Student: The target is the UPF0125 protein PCNPT3_07540 from Alteromonadales, or possibly one domain of it. The site is a short helix with its neighboring strands and loops.

Here is the target sequence: MSEMIDIEVVYGLPHKQVLLSVSVPEGSSIEQSLHLSGITQHFPQIIISEAKVGIFSRIEKLDYTLKAGDRIEIYRPLTADPKEMRKLRAAKMAQKNK

The binder is a nanobody, starting as: QVQLVESGGGVVQPGRSLRLSCAASGFTPNTILMGWYRQAPGKQRELVASITIITGSTNYADSVKGRFTISRDNSKNTMYLQMNSLKPEDTAVYYCAKFDRVRLGRNRAYWGQGTQVTVSS

Here is the predicted structure of the unmutated complex.
Amino acid sequence: MSEMIDIEVVYGLPHKQVLLSVSVPEGSSIEQSLHLSGITQHFPQIIISEAKVGIFSRIEKLDYTLKAGDRIEIYRPLTADPKEMRKLRAAKMAQKNK
Amino acid sequence: QVQLVESGGGVVQPGRSLRLSCAASGFTPNTILMGWYRQAPGKQRELVASITIITGSTNYADSVKGRFTISRDNSKNTMYLQMNSLKPEDTAVYYCAKFDRVRLGRNRAYWGQGTQVTVSS
Repeated sequence: MSEMIDIEVVYGLPHKQVLLSVSVPEGSSIEQSLHLSGITQHFPQIIISEAKVGIFSRIEKLDYTLKAGDRIEIYRPLTADPKEMRKLRAAKMAQKNK
Repeated sequence: QVQLVESGGGVVQPGRSLRLSCAASGFTPNTILMGWYRQAPGKQRELVASITIITGSTNYADSVKGRFTISRDNSKNTMYLQMNSLKPEDTAVYYCAKFDRVRLGRNRAYWGQGTQVTVSS
């Protein structure tokens, strides 16, 4: 069976900050872990595939393999793809209509 | 009783292709994404590729970009990994995985038993 590691994801605006603790399989990348974290439920403007990220204030690639205890820092994304935003809104509405 | 069954592994020469399949049985309404991990002898398990269920967004390990393609057939509840231009360093046991949301920040993972891919020099 796969071993799980605990990691954190942080992102925030001046009036709203979120720190998520998430358990992901050992060997997961930053990009995979951002999807598993649910951070886009709090900040739907984040386009994970284009996000600028770091570990403890060091910029890293989205394919960086996480270690237990890592904290993923999402830097302010300036990219807002209208197609991805429409997909995210549709996905959120489908979950709410449950 | 969710079951994931991989198939399509084997022994191939460098430069050749393989297509892995992962058939999922059992329905759960809260799946976030599915993906492929691999583990080579003496190495840590690593993510190879994943695909989100609702949006279809894919991501890949840098070592496989441009060579591997993940896809799904929703009608058959099956995920695929097309592996082109295989290299000896792709030799590993490949596992499919399915991740369901339990609650924010907490997921449940389902794993297949794995299929061996060997790229002999």

How should I read the trials?

Tutor: Structures and outcomes alike are computed predictions, plausible but unconfirmed by experiment. Each trial is compared with the parent sequence, meaning the best design so far. Numbering runs sequentially along each chain, without an antibody scheme.

Student: What happens on swapping isoleucine 32 to leucine, in the binder's CDR1 loop?

Tutor: The variant is predicted to bind much more weakly, so the swap is dropped. Ile32 only grazes target His35, and with leucine the binder has no reliable placement. So faint a contact doesn't explain so large a loss.

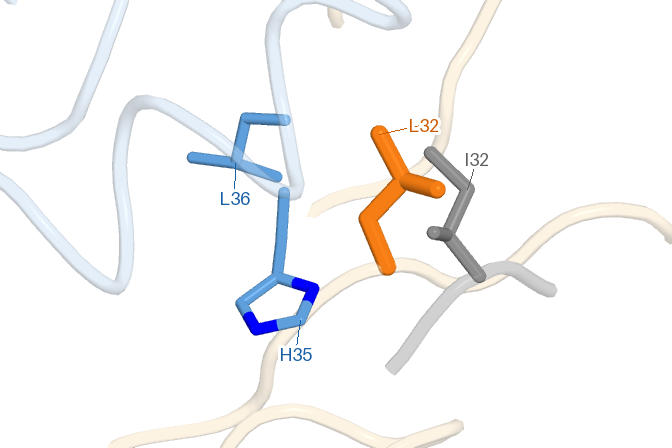
Isoleucine 32 to leucine, with the old side chain gray, the new one orange, and target His35 and Leu36 blue. In every panel, a dashed line is a polar contact in that particular model; only those that persist from model to model count as bonds in the text.

Student: And asparagine 59 to tyrosine, in CDR2?

Tutor: This one is predicted to bind more weakly, and the parent sequence stands. Asn59 rests against target Glu31, whereas the tyrosine variant finds no convincing pose. An aromatic ring may be too bulky here.

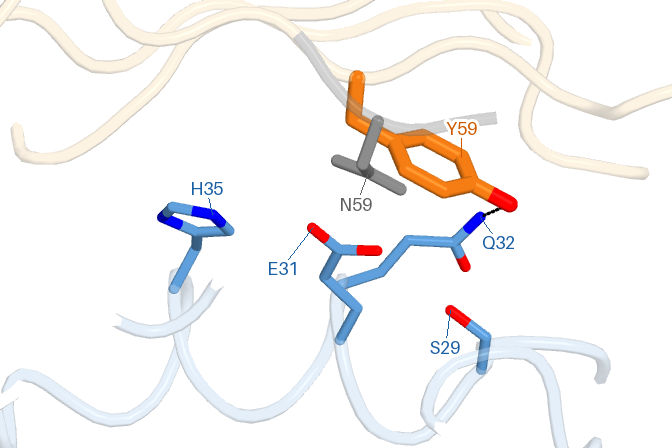
Asparagine 59 to tyrosine, with target Ser29, Glu31, Gln32 and His35.

Student: What about isoleucine 54 to serine in CDR2, together with leucine 104 to isoleucine and asparagine 107 to tyrosine in CDR3?

Tutor: The combination is predicted to bind more tightly, and all three swaps carry forward. Position 54 has no lasting target contact either way. Leu104 lay against target Leu20, Gly38, Gln41 and His42, while Ile104 keeps only Gln41. Asn107 hydrogen-bonded to the backbone of target Leu36; Tyr107 packs against that leucine and bonds to the backbone of target Ser23.

Elsewhere, binder Ile32 settles onto target His35, binder Thr52 gains a hydrogen bond to it, and target Gln32 meets binder Leu33 but loses its bond to binder Ser50. No single swap can take the credit from this trial.

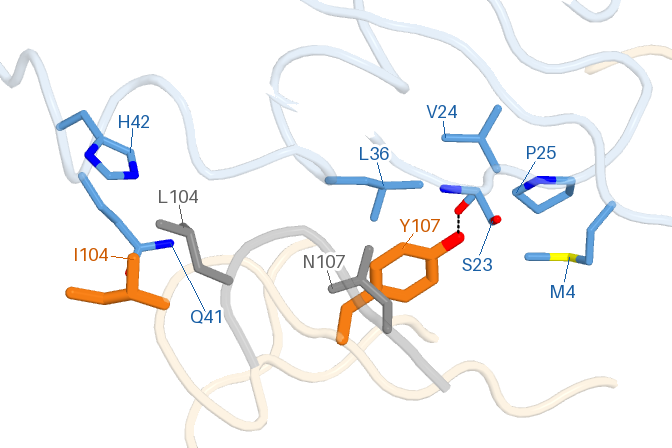
Asparagine 107 to tyrosine and leucine 104 to isoleucine, with target residues including Ser23, Leu36, Gln41 and His42.

Student: How does threonine 52 to valine, in CDR2, fare?

Tutor: Tighter binding is predicted, and Val52 joins the parent sequence. Threonine both touched target His35 and hydrogen-bonded to it. Valine has a methyl in place of the hydroxyl and keeps only the packing. Perhaps that bond didn't repay the cost of taking the hydroxyl out of water.

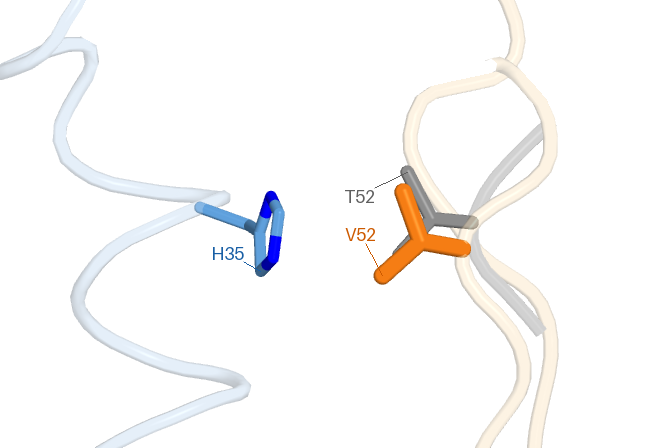
Threonine 52 to valine, with target His35.

Student: What does leucine 33 to tyrosine do in CDR1?

Tutor: The design is predicted to bind far more weakly, so leucine stays. Leu33 nestles against Gln32, His35 and Leu36 on the target helix. Tyrosine retains only Gln32, and binder Tyr37 loses its hydrogen bond to target Ser28. The larger ring probably can't sit as snugly on the helix.

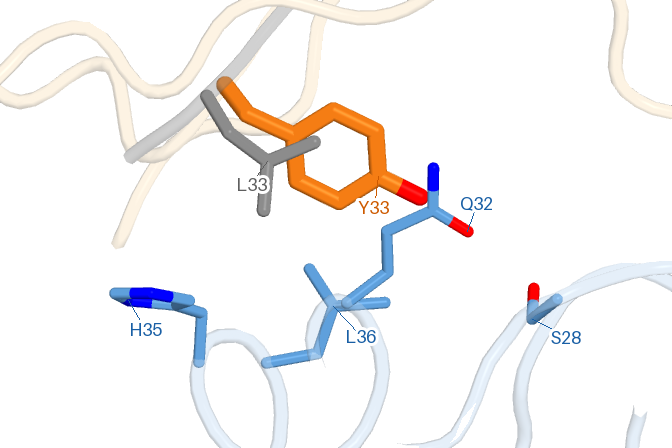
Leucine 33 to tyrosine, with target Ser28, Gln32, His35 and Leu36.

Student: And leucine 33 to aspartate, paired with serine 57 to lysine in CDR2?

Tutor: The pair is predicted to bind much more weakly, and neither swap is kept. Leu33 covered the helix and Ser57 merely brushed target Glu31 and Ser49; the variant has no dependable pose. A charge beside target Leu36 would plausibly be costly, but the lysine's share can't be separated.

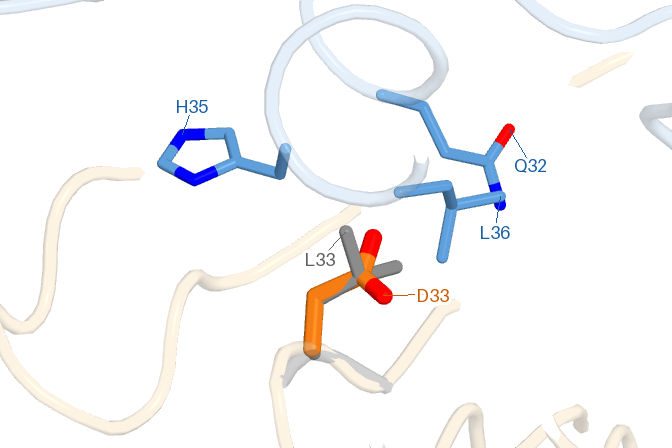
Leucine 33 to aspartate, with the variant laid onto the parent's pose beside target Gln32, His35 and Leu36.

Student: What comes of valine 52 to serine?

Tutor: Predicted binding is much weaker, so valine remains. Val52 leans on target His35, while the serine variant can't be placed with confidence. Serine is small and polar, and likely offers the histidine ring too little nonpolar surface.

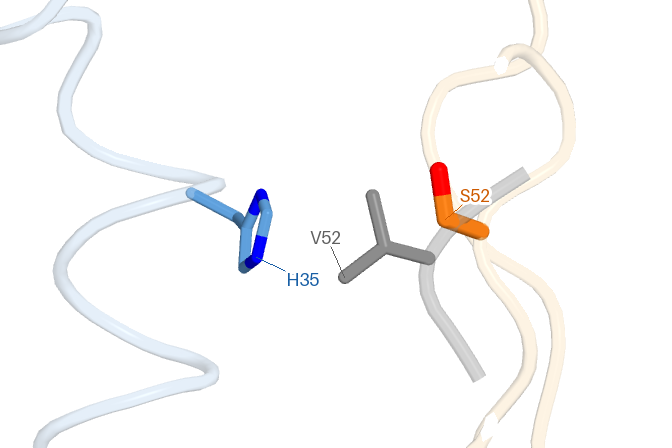
Valine 52 to serine, with target His35.

Student: How about isoleucine 104 to serine?

Tutor: It is predicted to bind about as tightly as the parent sequence, which keeps isoleucine. Ile104 packs against target Gln41, and serine hardly reaches it. That contact seems to contribute little.

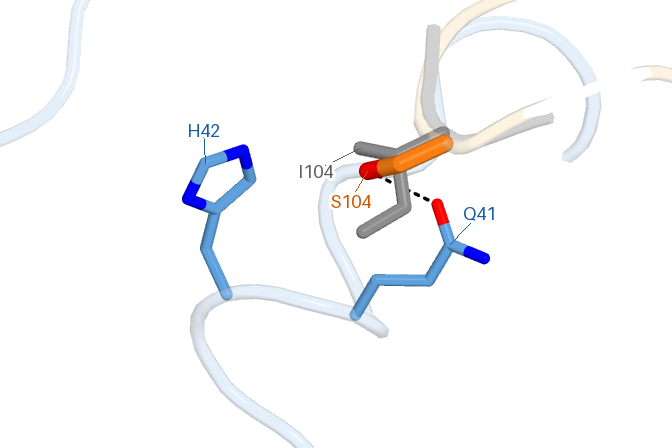
Isoleucine 104 to serine, with target Gln41 and His42.

Student: Suppose CDR2 takes valine 52 to histidine, serine 57 to lysine and asparagine 59 to tyrosine at once?

Tutor: That design is predicted to bind far more weakly and is set aside. In the parent, Val52 contacts target His35, Asn59 hydrogen-bonds to target Glu31, and Ser57 skims the surface. No trustworthy pose emerges after the swaps. Three larger side chains may crowd the helix, though the trial doesn't single one out.

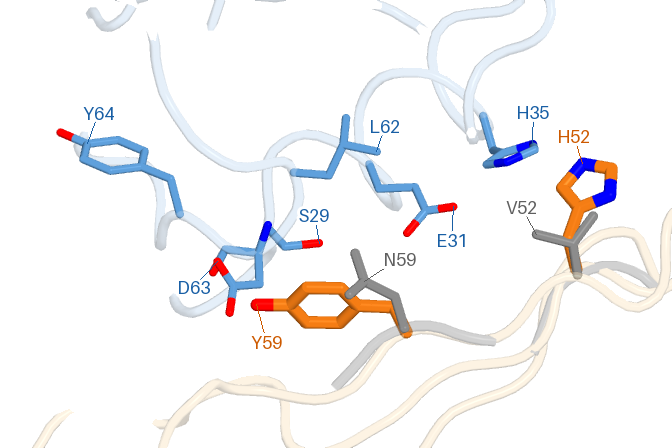
Asparagine 59 to tyrosine and valine 52 to histidine, laid onto the parent's pose, with target residues including Glu31, His35 and Asp63.

Student: And valine 52 to isoleucine?

Tutor: Predicted binding is essentially unchanged, and valine is retained. Isoleucine keeps target His35 and also reaches Glu31. The binder's framework gains packing on target Glu3 and Gly27, but loses packing on Gln32 and hydrogen bonds to Glu26 and Ser28. The extra carbon appears to fit, with gains and losses perhaps canceling.

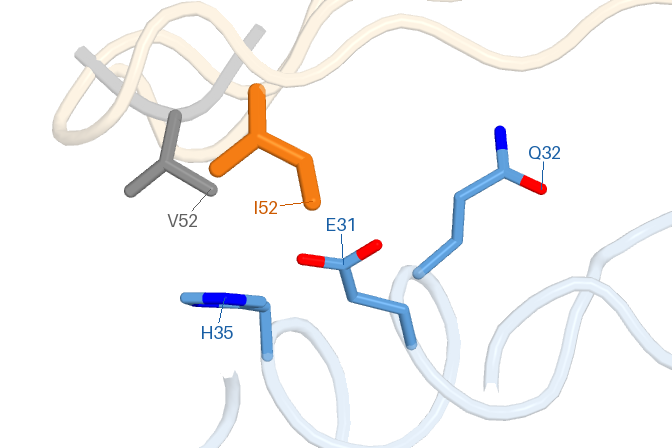
Valine 52 to isoleucine, with target Glu31, Gln32 and His35.

Student: What follows from proline 29 to serine in CDR1, plus glycine 105 to proline in CDR3?

Tutor: This variant is predicted to bind more tightly and becomes the parent sequence. Position 29 makes no stable target contact before or after. Gly105 lightly touched target Ser37 and Gln41, and Pro105 grazes target Ser21, Val22, Leu36 and Ser37. Binder Arg45 gains a hydrogen bond to target Ser2, and binder Ile104 now meets target Gly38. Proline restricts the backbone and might steady CDR3, but either swap could be responsible.

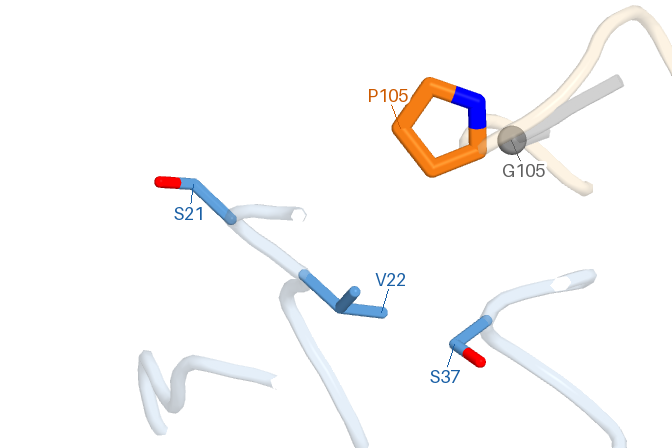
Glycine 105 to proline, with target Ser21, Val22 and Ser37.

Student: What about taking tyrosine 107 back to asparagine?

Tutor: The result is predicted to bind much more weakly, so tyrosine stays. Tyr107 lies against target Val22, Ser23 and Leu36 and hydrogen-bonds to the Ser23 backbone. With asparagine, there is no reliable pose. This lone swap shows that the current design depends on the tyrosine, probably because its ring spans the gap between strand and helix.

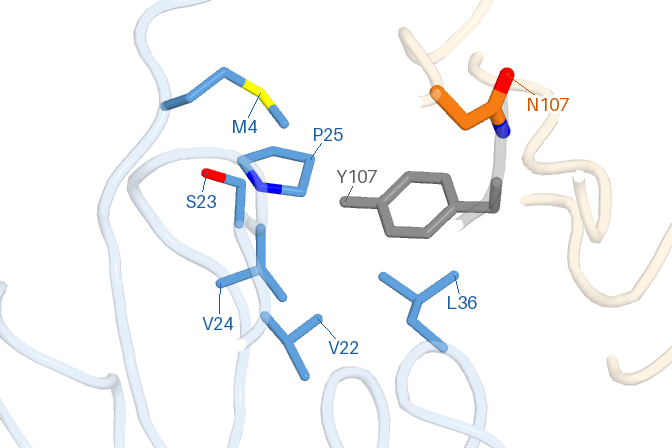
Tyrosine 107 to asparagine, laid onto the parent's pose, with target residues including Val22, Ser23 and Leu36.

Student: How does isoleucine 32 to leucine fare in this parent sequence?

Tutor: This time it is predicted to bind about equally well, and isoleucine is kept. Ile32 now packs against target His35 and Leu36. Leucine only brushes His35, and binder Arg101 loses its bond to that histidine's backbone. The same swap was very damaging in the starting design, so the interface may now have enough support elsewhere to absorb it.

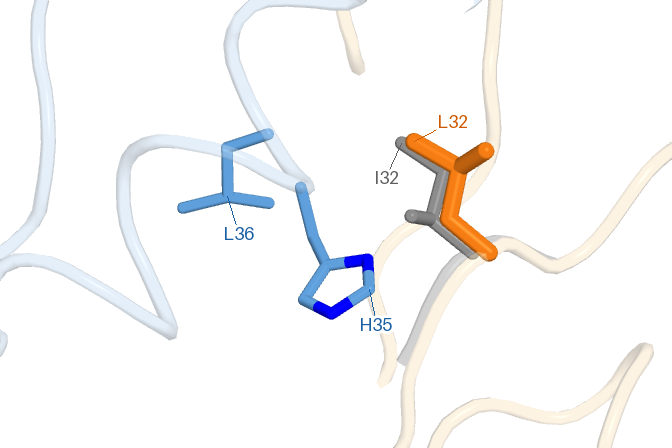
Isoleucine 32 to leucine, with target His35 and Leu36.

Student: And asparagine 59 to leucine?

Tutor: With leucine the binder is predicted to bind more tightly, and the swap is adopted. Asn59 rested on target Glu31; Leu59 covers both Glu31 and Gln32, although binder Arg45 loses its hydrogen bond to target Ser2. Glutamate and glutamine have nonpolar stems, which leucine may cover without the bulk of the tyrosine tried earlier.

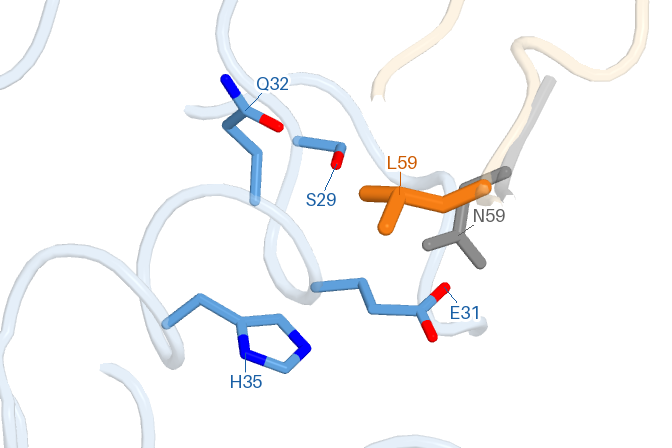
Asparagine 59 to leucine, with target Ser29, Glu31, Gln32 and His35.

Student: What does valine 52 to histidine do on its own?

Tutor: Much weaker binding is predicted, and the parent sequence holds. Histidine keeps the packing on target His35 and even adds a hydrogen bond. However, binder Ile32 loses target Leu36, and binder Arg101 loses its bonds to the backbone of target His35 and Leu36. The larger ring seems to gain its bond at the expense of the surrounding fit.

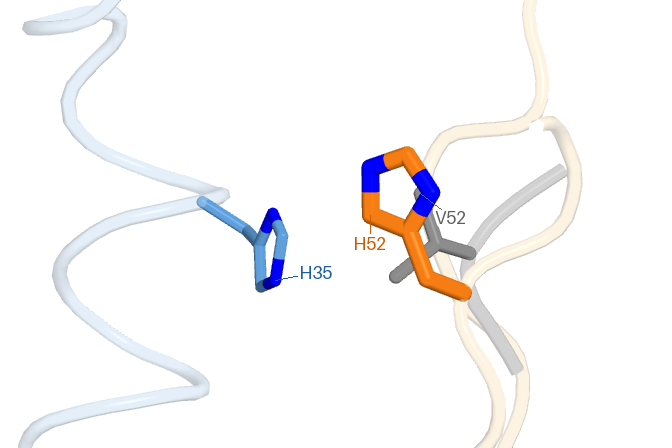
Valine 52 to histidine, with target His35.

Student: How about phenylalanine 99 to serine, in CDR3?

Tutor: It is predicted to bind far more weakly, so phenylalanine remains. Phe99 sits on target Pro25 and Leu36. The variant adopts a different pose, with Ser99 touching and hydrogen-bonding to target His42. The ring probably anchors the binder on that nonpolar patch.

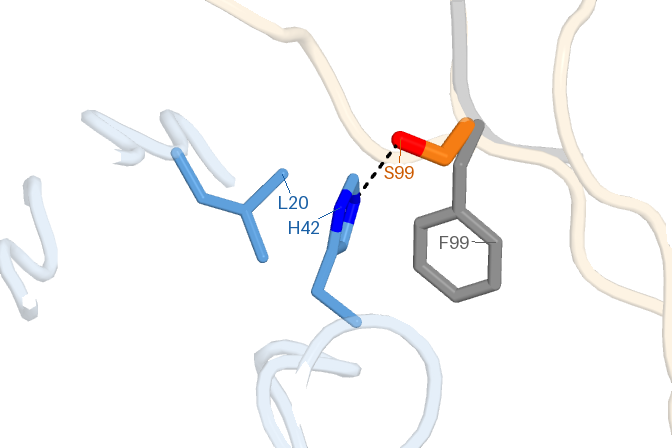
Phenylalanine 99 to serine, with the old binder laid onto the new pose beside target Leu20 and His42.

Student: Which design comes out best overall?

Tutor: The one carrying Ser29, Val52, Ser54, Leu59, Ile104, Pro105 and Tyr107. It is predicted to bind much more tightly than the start, with a confidently modelled interface.

Its sequence is: QVQLVESGGGVVQPGRSLRLSCAASGFTSNTILMGWYRQAPGKQRELVASIVISTGSTLYADSVKGRFTISRDNSKNTMYLQMNSLKPEDTAVYYCAKFDRVRIPRYRAYWGQGTQVTVSS

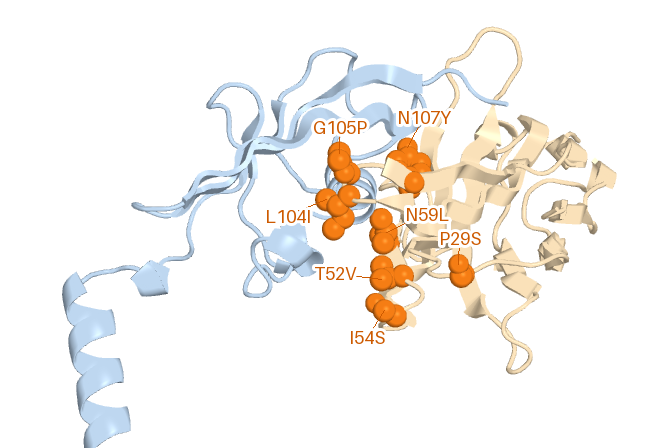
The whole final complex, with the target pale blue, the binder pale orange and side chains that differ from the start as orange spheres.

Student: So what does this target want from a binder?

Tutor: The predictions favor close nonpolar packing along the target helix at Glu31, Gln32, His35 and Leu36. On the binder, that means leucine at 33 and 59, and valine or isoleucine at 52. They also favor aromatic rings linking target Leu36 to the neighboring strand, with binder Phe99 reaching Pro25 and binder Tyr107 reaching Ser23.

Polar contacts surround this core, though no trial swaps them: binder Tyr37 and Ser50 bond to target Gln32, binder Arg101 bonds to the helix backbone, and binder Lys65 pairs with target Asp63. Binder position 104 is forgiving, while tolerance at 32 depends on the background.

The predictions argue against tyrosine at 33 or 59, serine or histidine at 52, small polar residues at 99 or 107, and, less certainly, a charge at 33.